# Side-chain recognition between a minibinder and VspR

A lone phenylalanine is the only aromatic residue in a helical site on VspR, a transcriptional regulator from Vibrionales. The rest of the site mixes aliphatic side chains with polar and charged ones, and a 69-residue minibinder is modelled against it.

Target sequence: MNTIIKINAHMFNLLIENKMDDFSVIELRNALLSQDVSFTDKEEARQYVYRQLLSFEKNGWLTSLGKRRDKRYSITDKFRAQSFTPKSDEKVKASNCVGNIIEILVQEKKEHEAELAITLGEVEEYQSLLNRFPNDEEILLPLFDAAKERSAKLLGKVNALTNRLQVKNSKVSLC

Starting binder sequence: SNLDEAARVLVEKGVKEGDKEAMESLYELVKENDPGIVEEYVNYLEEAARSADRDIAVLALKILALYLQ

This is the structural model for those sequences.
């Protein structure tokens, strides 16, 4: 009797649908990032795939050769002989891909807005110090300029996310 | 509308002429009304944020922050 095992939906897509074999952690991470825009931090994506690789190696589905940066993973005969299906929770997450992206972008916009409020406070204080202590300009002006540049970069990030959030969803279907 | 014309005049005086009182009036106008009144002038406000006049630059950043909220 052939048992069907439920596995992580990302690993199902990468290993079974895309037939990836003989890869490093970085190569798997890059493939994940190209397929799922909900991953925005390369280090978090790397740790995510690494945990999956450890689990798959423990189950005998992957084997590895090499150490550290040279370590590569290969599909085993045990994996090829086994029937798999993606977990429904991750499939539901994938089927809601547009809504998940919007929630991620809204959260990132809020984080940038919070950082912007902080840097604007810095800009205003340096301006106040420059006005009250003109003889200290040589020290204060670079600090003011750096805070102003950080504020401008955060405004650019907020603007980009605002523009994306205002676009209708016809071009966002990546799942 | 009267708000759209007021915003245009204040942007012209504040950004092009460096009038700090006009920039402050623009900031108050945006804060008390719909920030969309400066939508057509965002590029000018971005230029003003890079102004060597620190008062103008700070006000432009504050106006842009209100507009993007």
């Amino acid at each position: 009797m052939n048992t069907i095992i439920k596995i992580n939906a990302h690993m199902f897509n990468l290993l079974i649908e895309n037939k990836m074999d003989d890869f490093s952690v970085i190569e798997l991470r890059n493939a994940l990032l190209s397929q799922d825009v909900s991953f925005t931090d390369k280090e978090e994506a790397r740790q995510y795939v690494y945990r999956q690789l450890l689990s798959f190696e423990k189950n005998g589905w992957l084997t590895s050769l090499g150490k550290r940066r040279d370590k590569r993973y290969s599909i085993t005969d045990k994996f090829r002989a086994q029937s798999f299906t993606p977990k429904s929770d991750e499939k539901v997450k994938a089927s809601n891909c547009v809504g998940n992206i919007i929630e991620i972008l809204v959260q990132e916009k809020k984080e940038h807005e919070a950082e912007l409020a902080i840097t604007l406070g810095e800009v205003e204080e340096y301006q106040s110090l420059l006005n009250r202590f003109p003889n200290d300009e040589e020290i204060l002006l670079p600090l003011f300029d750096a805070a102003k540049e950080r504020s401008a970069k955060l405004l650019g990030k907020v603007n980009a996310l605002t523009n994306r959030l205002q676009v209708k969803n016809s071009k966002v279907s990546l799942c | 509308s009267n708000l759209d014309e007021a915003a245009r005049v204040l942007v012209e005086k504040g950004v092009k002429e460096g009038d700090k009182e006009a920039m402050e009036s623009l900031y108050e106008l945006v804060k008390e009304n719909d920030p969309g009144i400066v939508e057509e002038y965002v590029n000018y406000l971005e230029e003003a944020a890079r102004s060597a006049d620190r008062d103008i630059a700070v006000l432009a950043l504050k106006i842009l922050a209100l507009y993007l909220q």

All structures here are computed, and whether a mutation raises or lowers binding is a prediction that no measurement has checked.

The starting binder meets the target through helix 4. Binder R54 lies against the phenylalanine, target F144, and against L130, while binder V58 rests on target V123, Q127 and F144. Binder D55 hydrogen-bonds to target Q127, and binder K62 forms a salt bridge with target E124. Binder L61, L64 and L68 cover the stretch from target K148 to N159. A script chooses the mutations, and each variant is made from the running best and compared with it.

## L68→A

The binder mutation L68→A comes out ahead in the prediction. The leucine, at the end of helix 4, sits against target L155, V158 and N159. Alanine only grazes these, along with K109, E113 and T162. The lighter contacts do not explain the gain, though a smaller side chain may let the helix settle more comfortably. This variant becomes the running best.

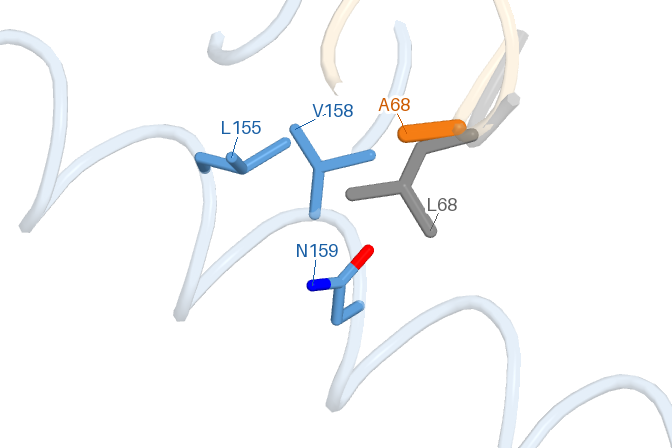
L68→A beside target L155, V158 and N159, with the old side chain gray, the new one orange and target residues blue. In every panel, a dashed line is a polar contact in that particular model; the text counts only contacts that most of the models share.

## E39→D/L59→F

With E39→D/L59→F, the prediction is about level. Binder position 39 is in a loop and 59 is in helix 4, and neither keeps contact with the target before or after mutation. Even the binding helix thus appears to have room for a ring at a position outside the interface. Neither mutation is kept.

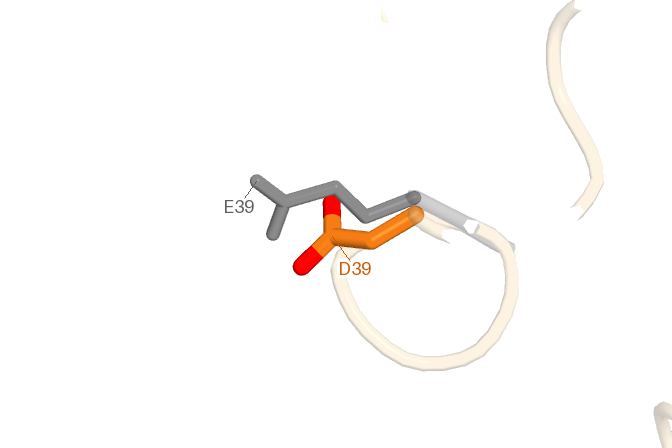
E39→D, with no target residue near enough to draw.

## S51→N/R54→W/L64→H

S51→N/R54→W/L64→H comes out far behind in the prediction. In the running best, binder loop residue S51 brushes target K148, binder R54 hydrogen-bonds to Q127 while lying across L130 and F144, and binder L64 covers L155. The variant cannot be placed reliably, so its contacts are unknown. Tryptophan lacks arginine's flexible reach and histidine is more polar than leucine, but no single mutation can be blamed.

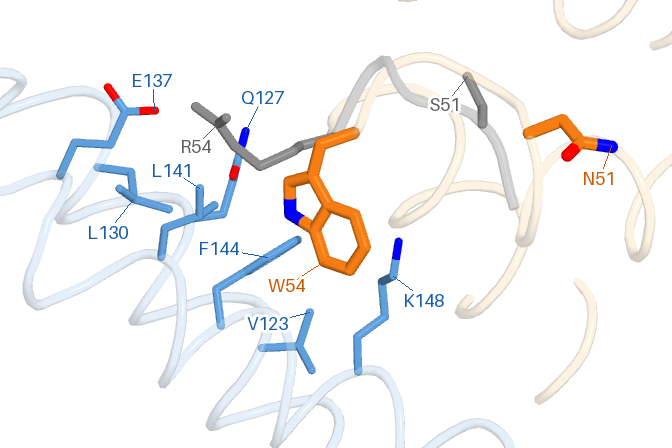
R54→W and S51→N laid onto the earlier design's pose, near target Q127, L130, F144 and K148.

## V58→L/A65→P

The prediction puts V58→L/A65→P far behind. Beforehand, binder V58 nestles against target V123 and F144, and binder A65 against L116. Afterwards, no dependable binding arrangement emerges. Proline lacks the backbone hydrogen-bond donor that a helix relies on and may distort helix 4, although the longer leucine could also contribute.

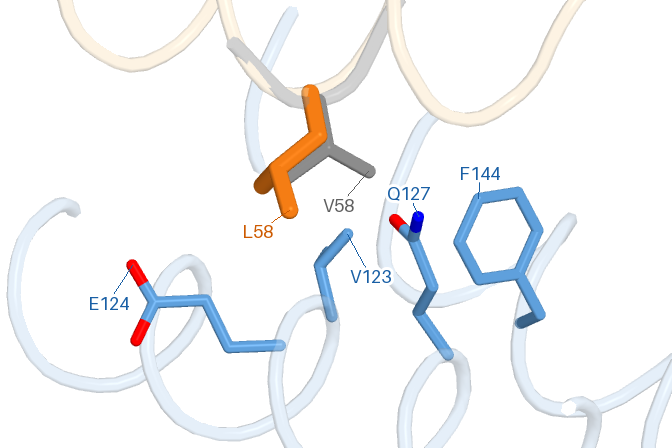
V58→L among target V123, E124, Q127 and F144.

## R54→S

On its own, R54→S falls behind in the prediction. Serine retains contact with target F144 but gives up the hydrogen bond to Q127 and the packing against Q127 and L130. Arginine probably suits this patch because its long aliphatic stem can cover nonpolar surface while its tip reaches the glutamine amide. R54 stays.

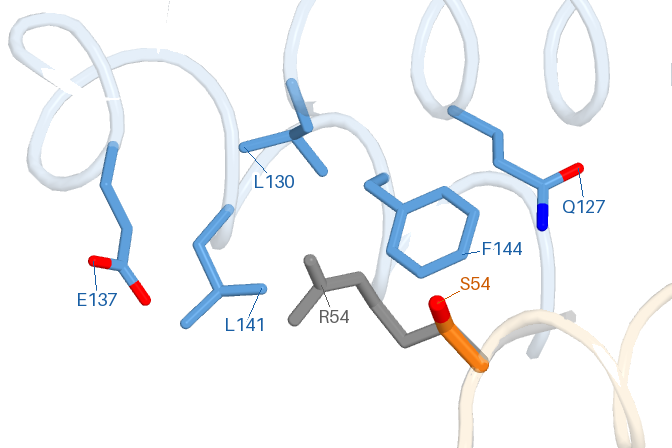
R54→S opposite target Q127, L130 and F144.

## A49→T/V58→I/L64→F

The variant A49→T/V58→I/L64→F trails the running best in the prediction. Binder T49, in helix 3, skims target K148 just as alanine does. Binder I58 adds Q127 to the valine's partners, V123 and F144, and binder F64 takes the leucine's place on L155. Meanwhile, binder A65 loses its packing against target L116. The added bulk may nudge helix 4 out of position, though the mutations are not separated.

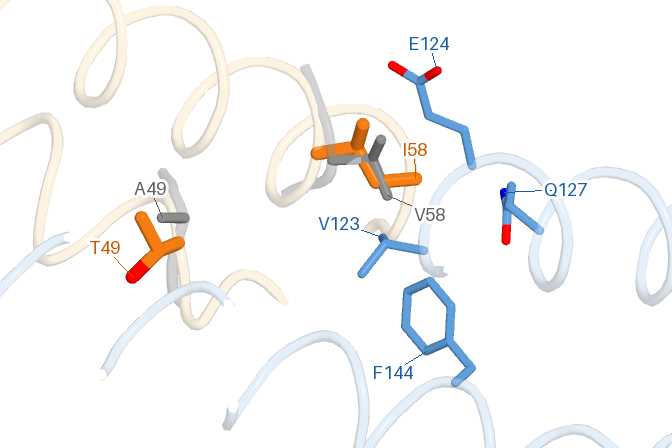
V58→I and A49→T, with target V123, E124, Q127 and F144.

## A49→I/R50→E

A49→I/R50→E moves ahead in the prediction. Where alanine scarcely reaches target K148, binder I49 packs against it and makes a backbone hydrogen bond to it. Its helix 3 neighbour E50 lightly touches the same lysine, whereas R50 has no lasting target contact. Binder L61 also gains packing against target S151.

Isoleucine plausibly supports the lysine's hydrocarbon stem, while glutamate puts a complementary charge nearby. Their separate shares are unknown, and both are carried forward.

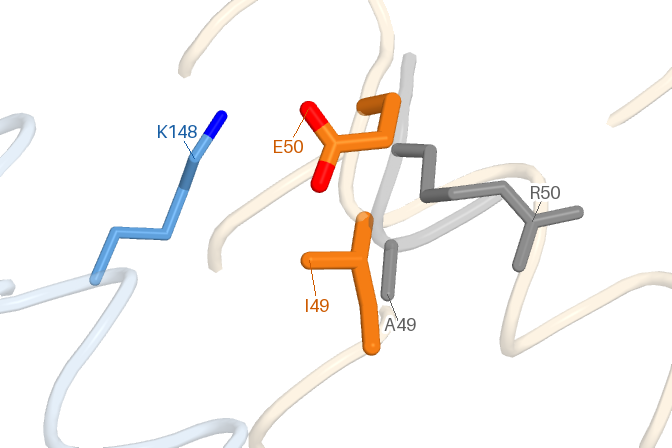
A49→I and R50→E next to target K148.

## L61→I

Changing the binder by L61→I leaves it behind in the prediction. Leucine, midway along helix 4, contacts target L120, K148 and S151, and isoleucine keeps L120 and S151 but loses K148. Because the side chains are isomers, the result points to shape: branching closer to the backbone seems to fit this spot less well.

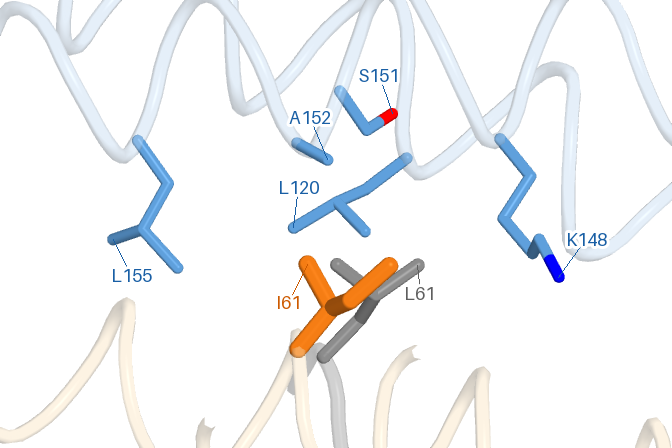
L61→I amid target L120, K148, S151, A152 and L155.

## K62→F/Q69→D

In the prediction, K62→F/Q69→D comes out behind. Binder F62 lies against target L120 and E124 but cannot reproduce the lysine's salt bridge to E124. At the binder's C-terminus, D69 loses the glutamine's faint contacts with target K109 and E113. Trading a charge partner for a nonpolar ring is a likely cost, though the terminal mutation may matter too.

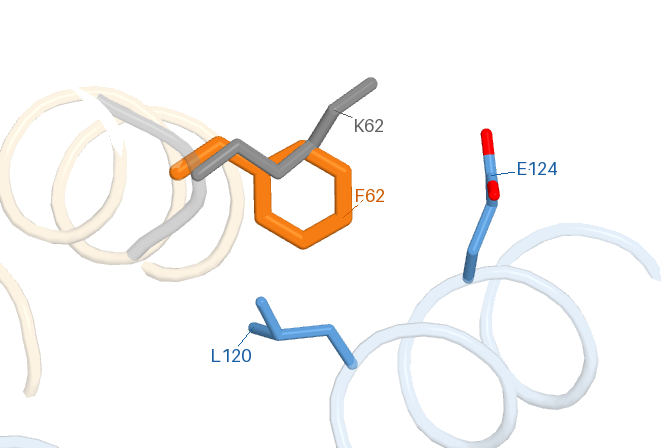
K62→F alongside target L120 and E124.

## Y44→R/A57→S

Y44→R/A57→S roughly ties with the running best in the prediction. Binder position 44, in helix 3, has no persistent target contact with either side chain. In helix 4, S57 turns alanine's glancing contact with target K148 into packing and a hydrogen bond, but binder R54 loses its hydrogen bond to Q127. The gain and loss may cancel, and the running best is unchanged.

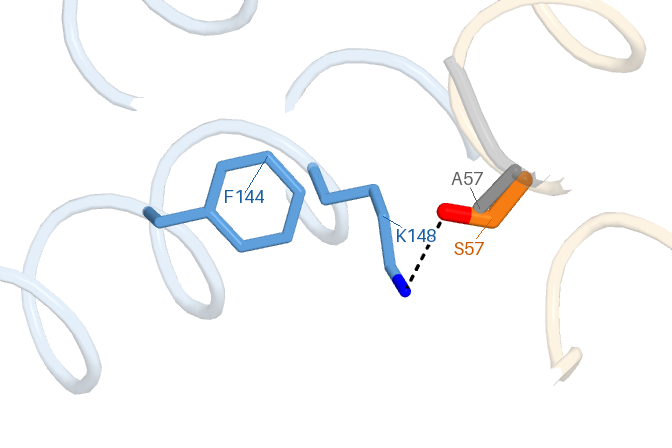
A57→S near target F144 and K148.

## L61→K/L64→E

The pair L61→K/L64→E lands far behind in the prediction. Binder L61 ordinarily covers target L120, K148 and S151, and binder L64 covers L155. With both replaced, the binder has no trustworthy placement. Charged groups are costly to remove from water, which probably makes them poor partners for this leucine-bearing stretch of the target.

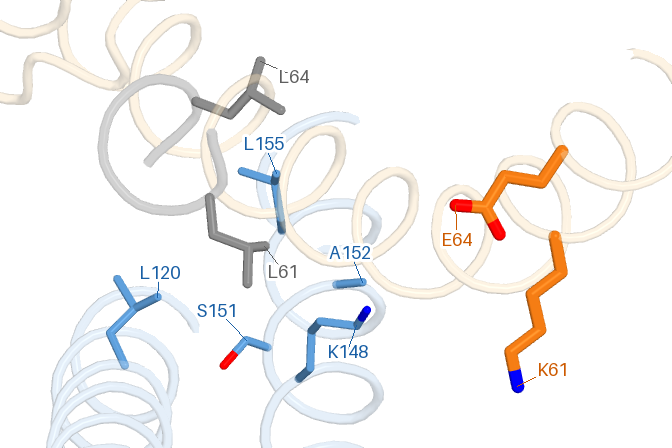
L61→K and L64→E superimposed on the earlier design's pose, with target L120, K148, S151 and L155.

## R54→S/A57→M

Combining R54→S/A57→M puts the variant far behind in the prediction. Binder S54 again holds only target F144, losing Q127 and L130. Binder M57 reaches F144 and K148, but the backbone hydrogen bond from binder I49 to K148 disappears. The setback exceeds that of R54→S alone, so methionine may disturb the lysine, although the two variants start from different designs.

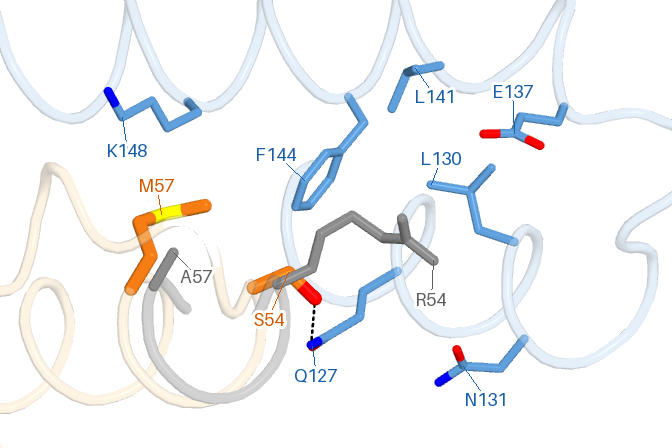
R54→S and A57→M facing target Q127, L130, F144 and K148.

## L61→F/K62→L/L64→F

L61→F/K62→L/L64→F finishes far behind in the prediction. Rings replace the binder leucines that meet target L120, K148, S151 and L155, and position 62 loses the charge that pairs with target E124. The modelled complex is too uncertain to show new contacts. Crowding and the missing salt bridge are both plausible causes.

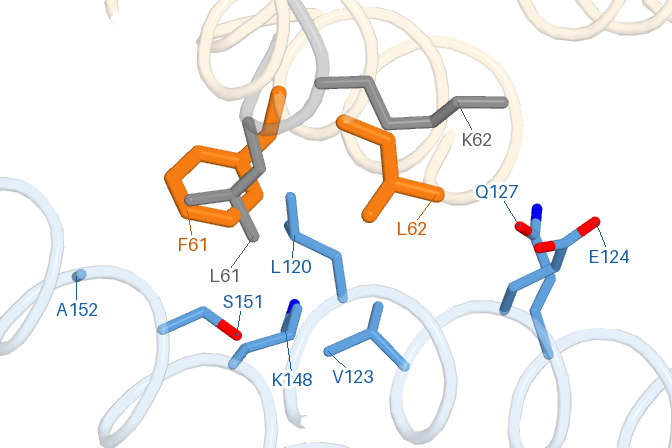
L61→F and K62→L with target L120, E124, K148 and S151.

## E24→Q/G36→A/D53→N

The prediction places E24→Q/G36→A/D53→N ahead. Binder position 24 is in helix 2, and 36 and 53 are in loops. None has a stable target contact before or after, so contacts do not explain the result. Removing negative charge or stiffening a loop might help indirectly. All three mutations enter the running best.

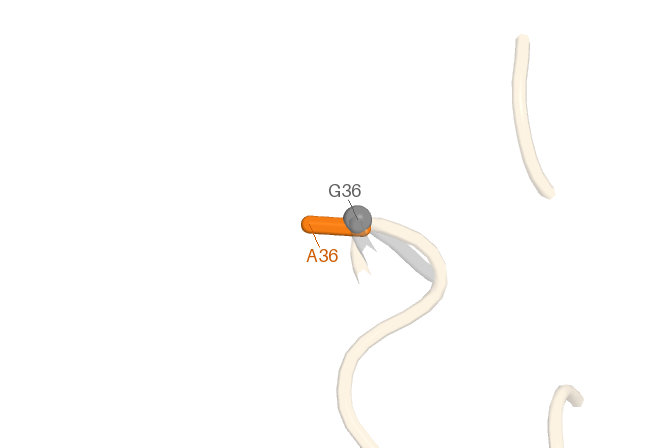
G36→A, with no target residue within drawing distance.

## I49→A/V58→R

With I49→A/V58→R, the design drops far behind in the prediction. It removes the binder isoleucine that engages target K148 and puts a long, charged side chain where binder V58 fits against V123, Q127 and F144. No reliable pose results. Earlier designs dock with alanine at position 49, which makes the arginine the stronger suspect, though it is not tested alone.

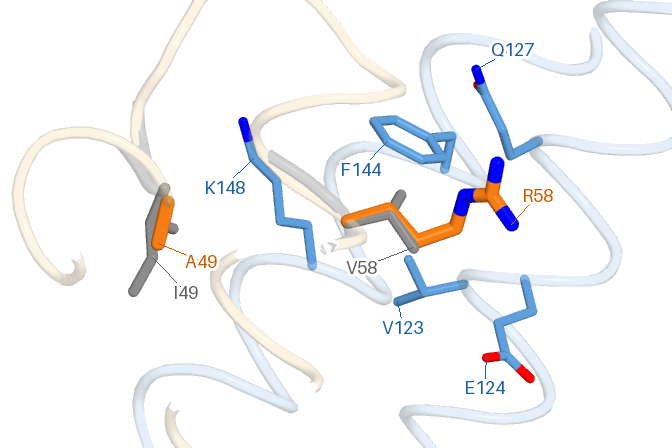
V58→R and I49→A overlaid on the earlier design's pose, near target V123, Q127, F144 and K148.

## E21→D

E21→D comes out about even in the prediction. This binder residue in helix 2 keeps its charge, shortens by one methylene group and makes no sustained target contact in either form. The mutation is not carried forward.

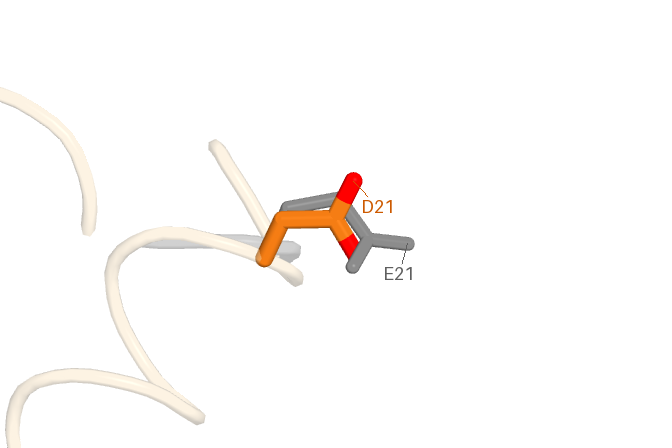
E21→D, with no target residue close enough to appear.

## L61→F/K62→R/A65→S

The variant L61→F/K62→R/A65→S ends up far behind in the prediction. In the running best, binder L61 fits among target L120, K148, S151 and A152, binder K62 pairs with E124, and binder A65 grazes L116, L120 and L155. The variant's position on the target is unresolved. Arginine preserves the charge, but its different shape, the ring at 61 or the hydroxyl at 65 could each interfere.

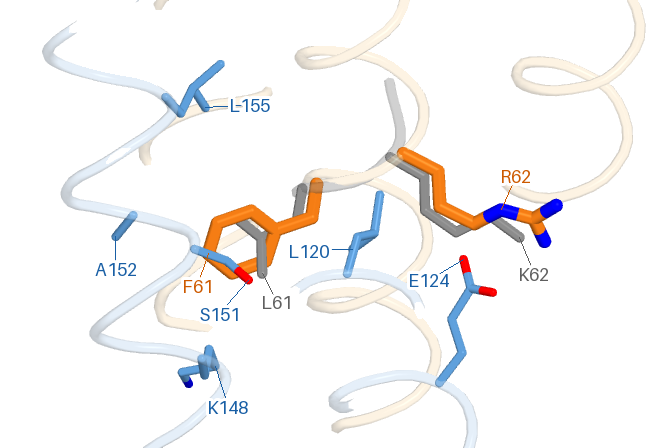
L61→F and K62→R beside target L120, E124, K148 and S151.

## L61→F

Taken alone, L61→F comes out far behind in the prediction. Phenylalanine keeps the leucine's target partners, L120, K148, S151 and A152, and adds L155. Binder A68 even gains a backbone hydrogen bond to target K109, but binder I49 no longer packs against K148.

The ring may shift the binder at the expense of its fit around that lysine, which also loses packing with L61→I. This mutation could account for much of the loss in the earlier variants that contain it.

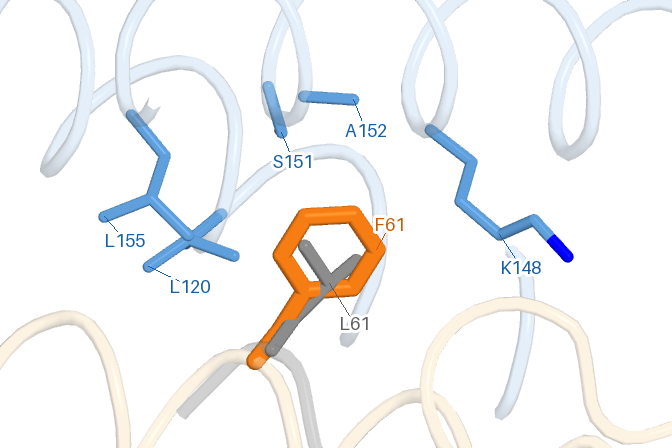
L61→F surrounded by target L120, K148, S151, A152 and L155.

## The overall best: E24→Q/G36→A/A49→I/R50→E/D53→N/L68→A

The final running best comes out far ahead of the starting design in the prediction, and its interface is modelled with confidence.

Final binder sequence: SNLDEAARVLVEKGVKEGDKEAMQSLYELVKENDPAIVEEYVNYLEEAIESANRDIAVLALKILALYAQ

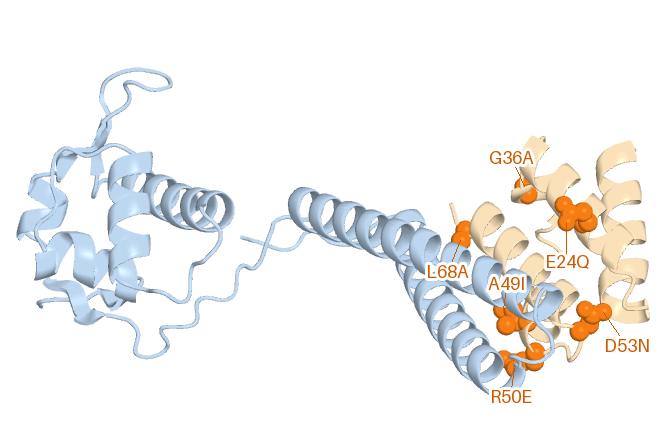
The whole final complex, with the target pale blue, the binder pale orange and side chains that differ from the start as orange spheres.

## What VspR wants from a binder

The predictions favor a helix with a closely fitted aliphatic face: valine at binder position 58 against target V123, Q127 and F144, leucine at 61 among L120, K148, S151 and A152, and leucine at 64 on L155. The evidence is most direct at 61, where both isoleucine and phenylalanine lose ground. Positions 58 and 64 are changed only in combinations. At 68, alanine is preferred to leucine.

Around that face, the predictions favor matched polar partners. Binder R54 and D55 hydrogen-bond to target Q127, with the arginine also covering L130 and F144, and binder K62 pairs with target E124. From helix 3, binder I49 engages target K148 through packing and a backbone hydrogen bond, with E50 nearby.

The predictions disfavor shortening R54 to serine, as well as variants that put charges or extra bulk on the aliphatic face, place proline in helix 4 or remove the charge at 62. An added contact is no assurance of better predicted binding, particularly when it costs an existing interaction with target Q127 or K148.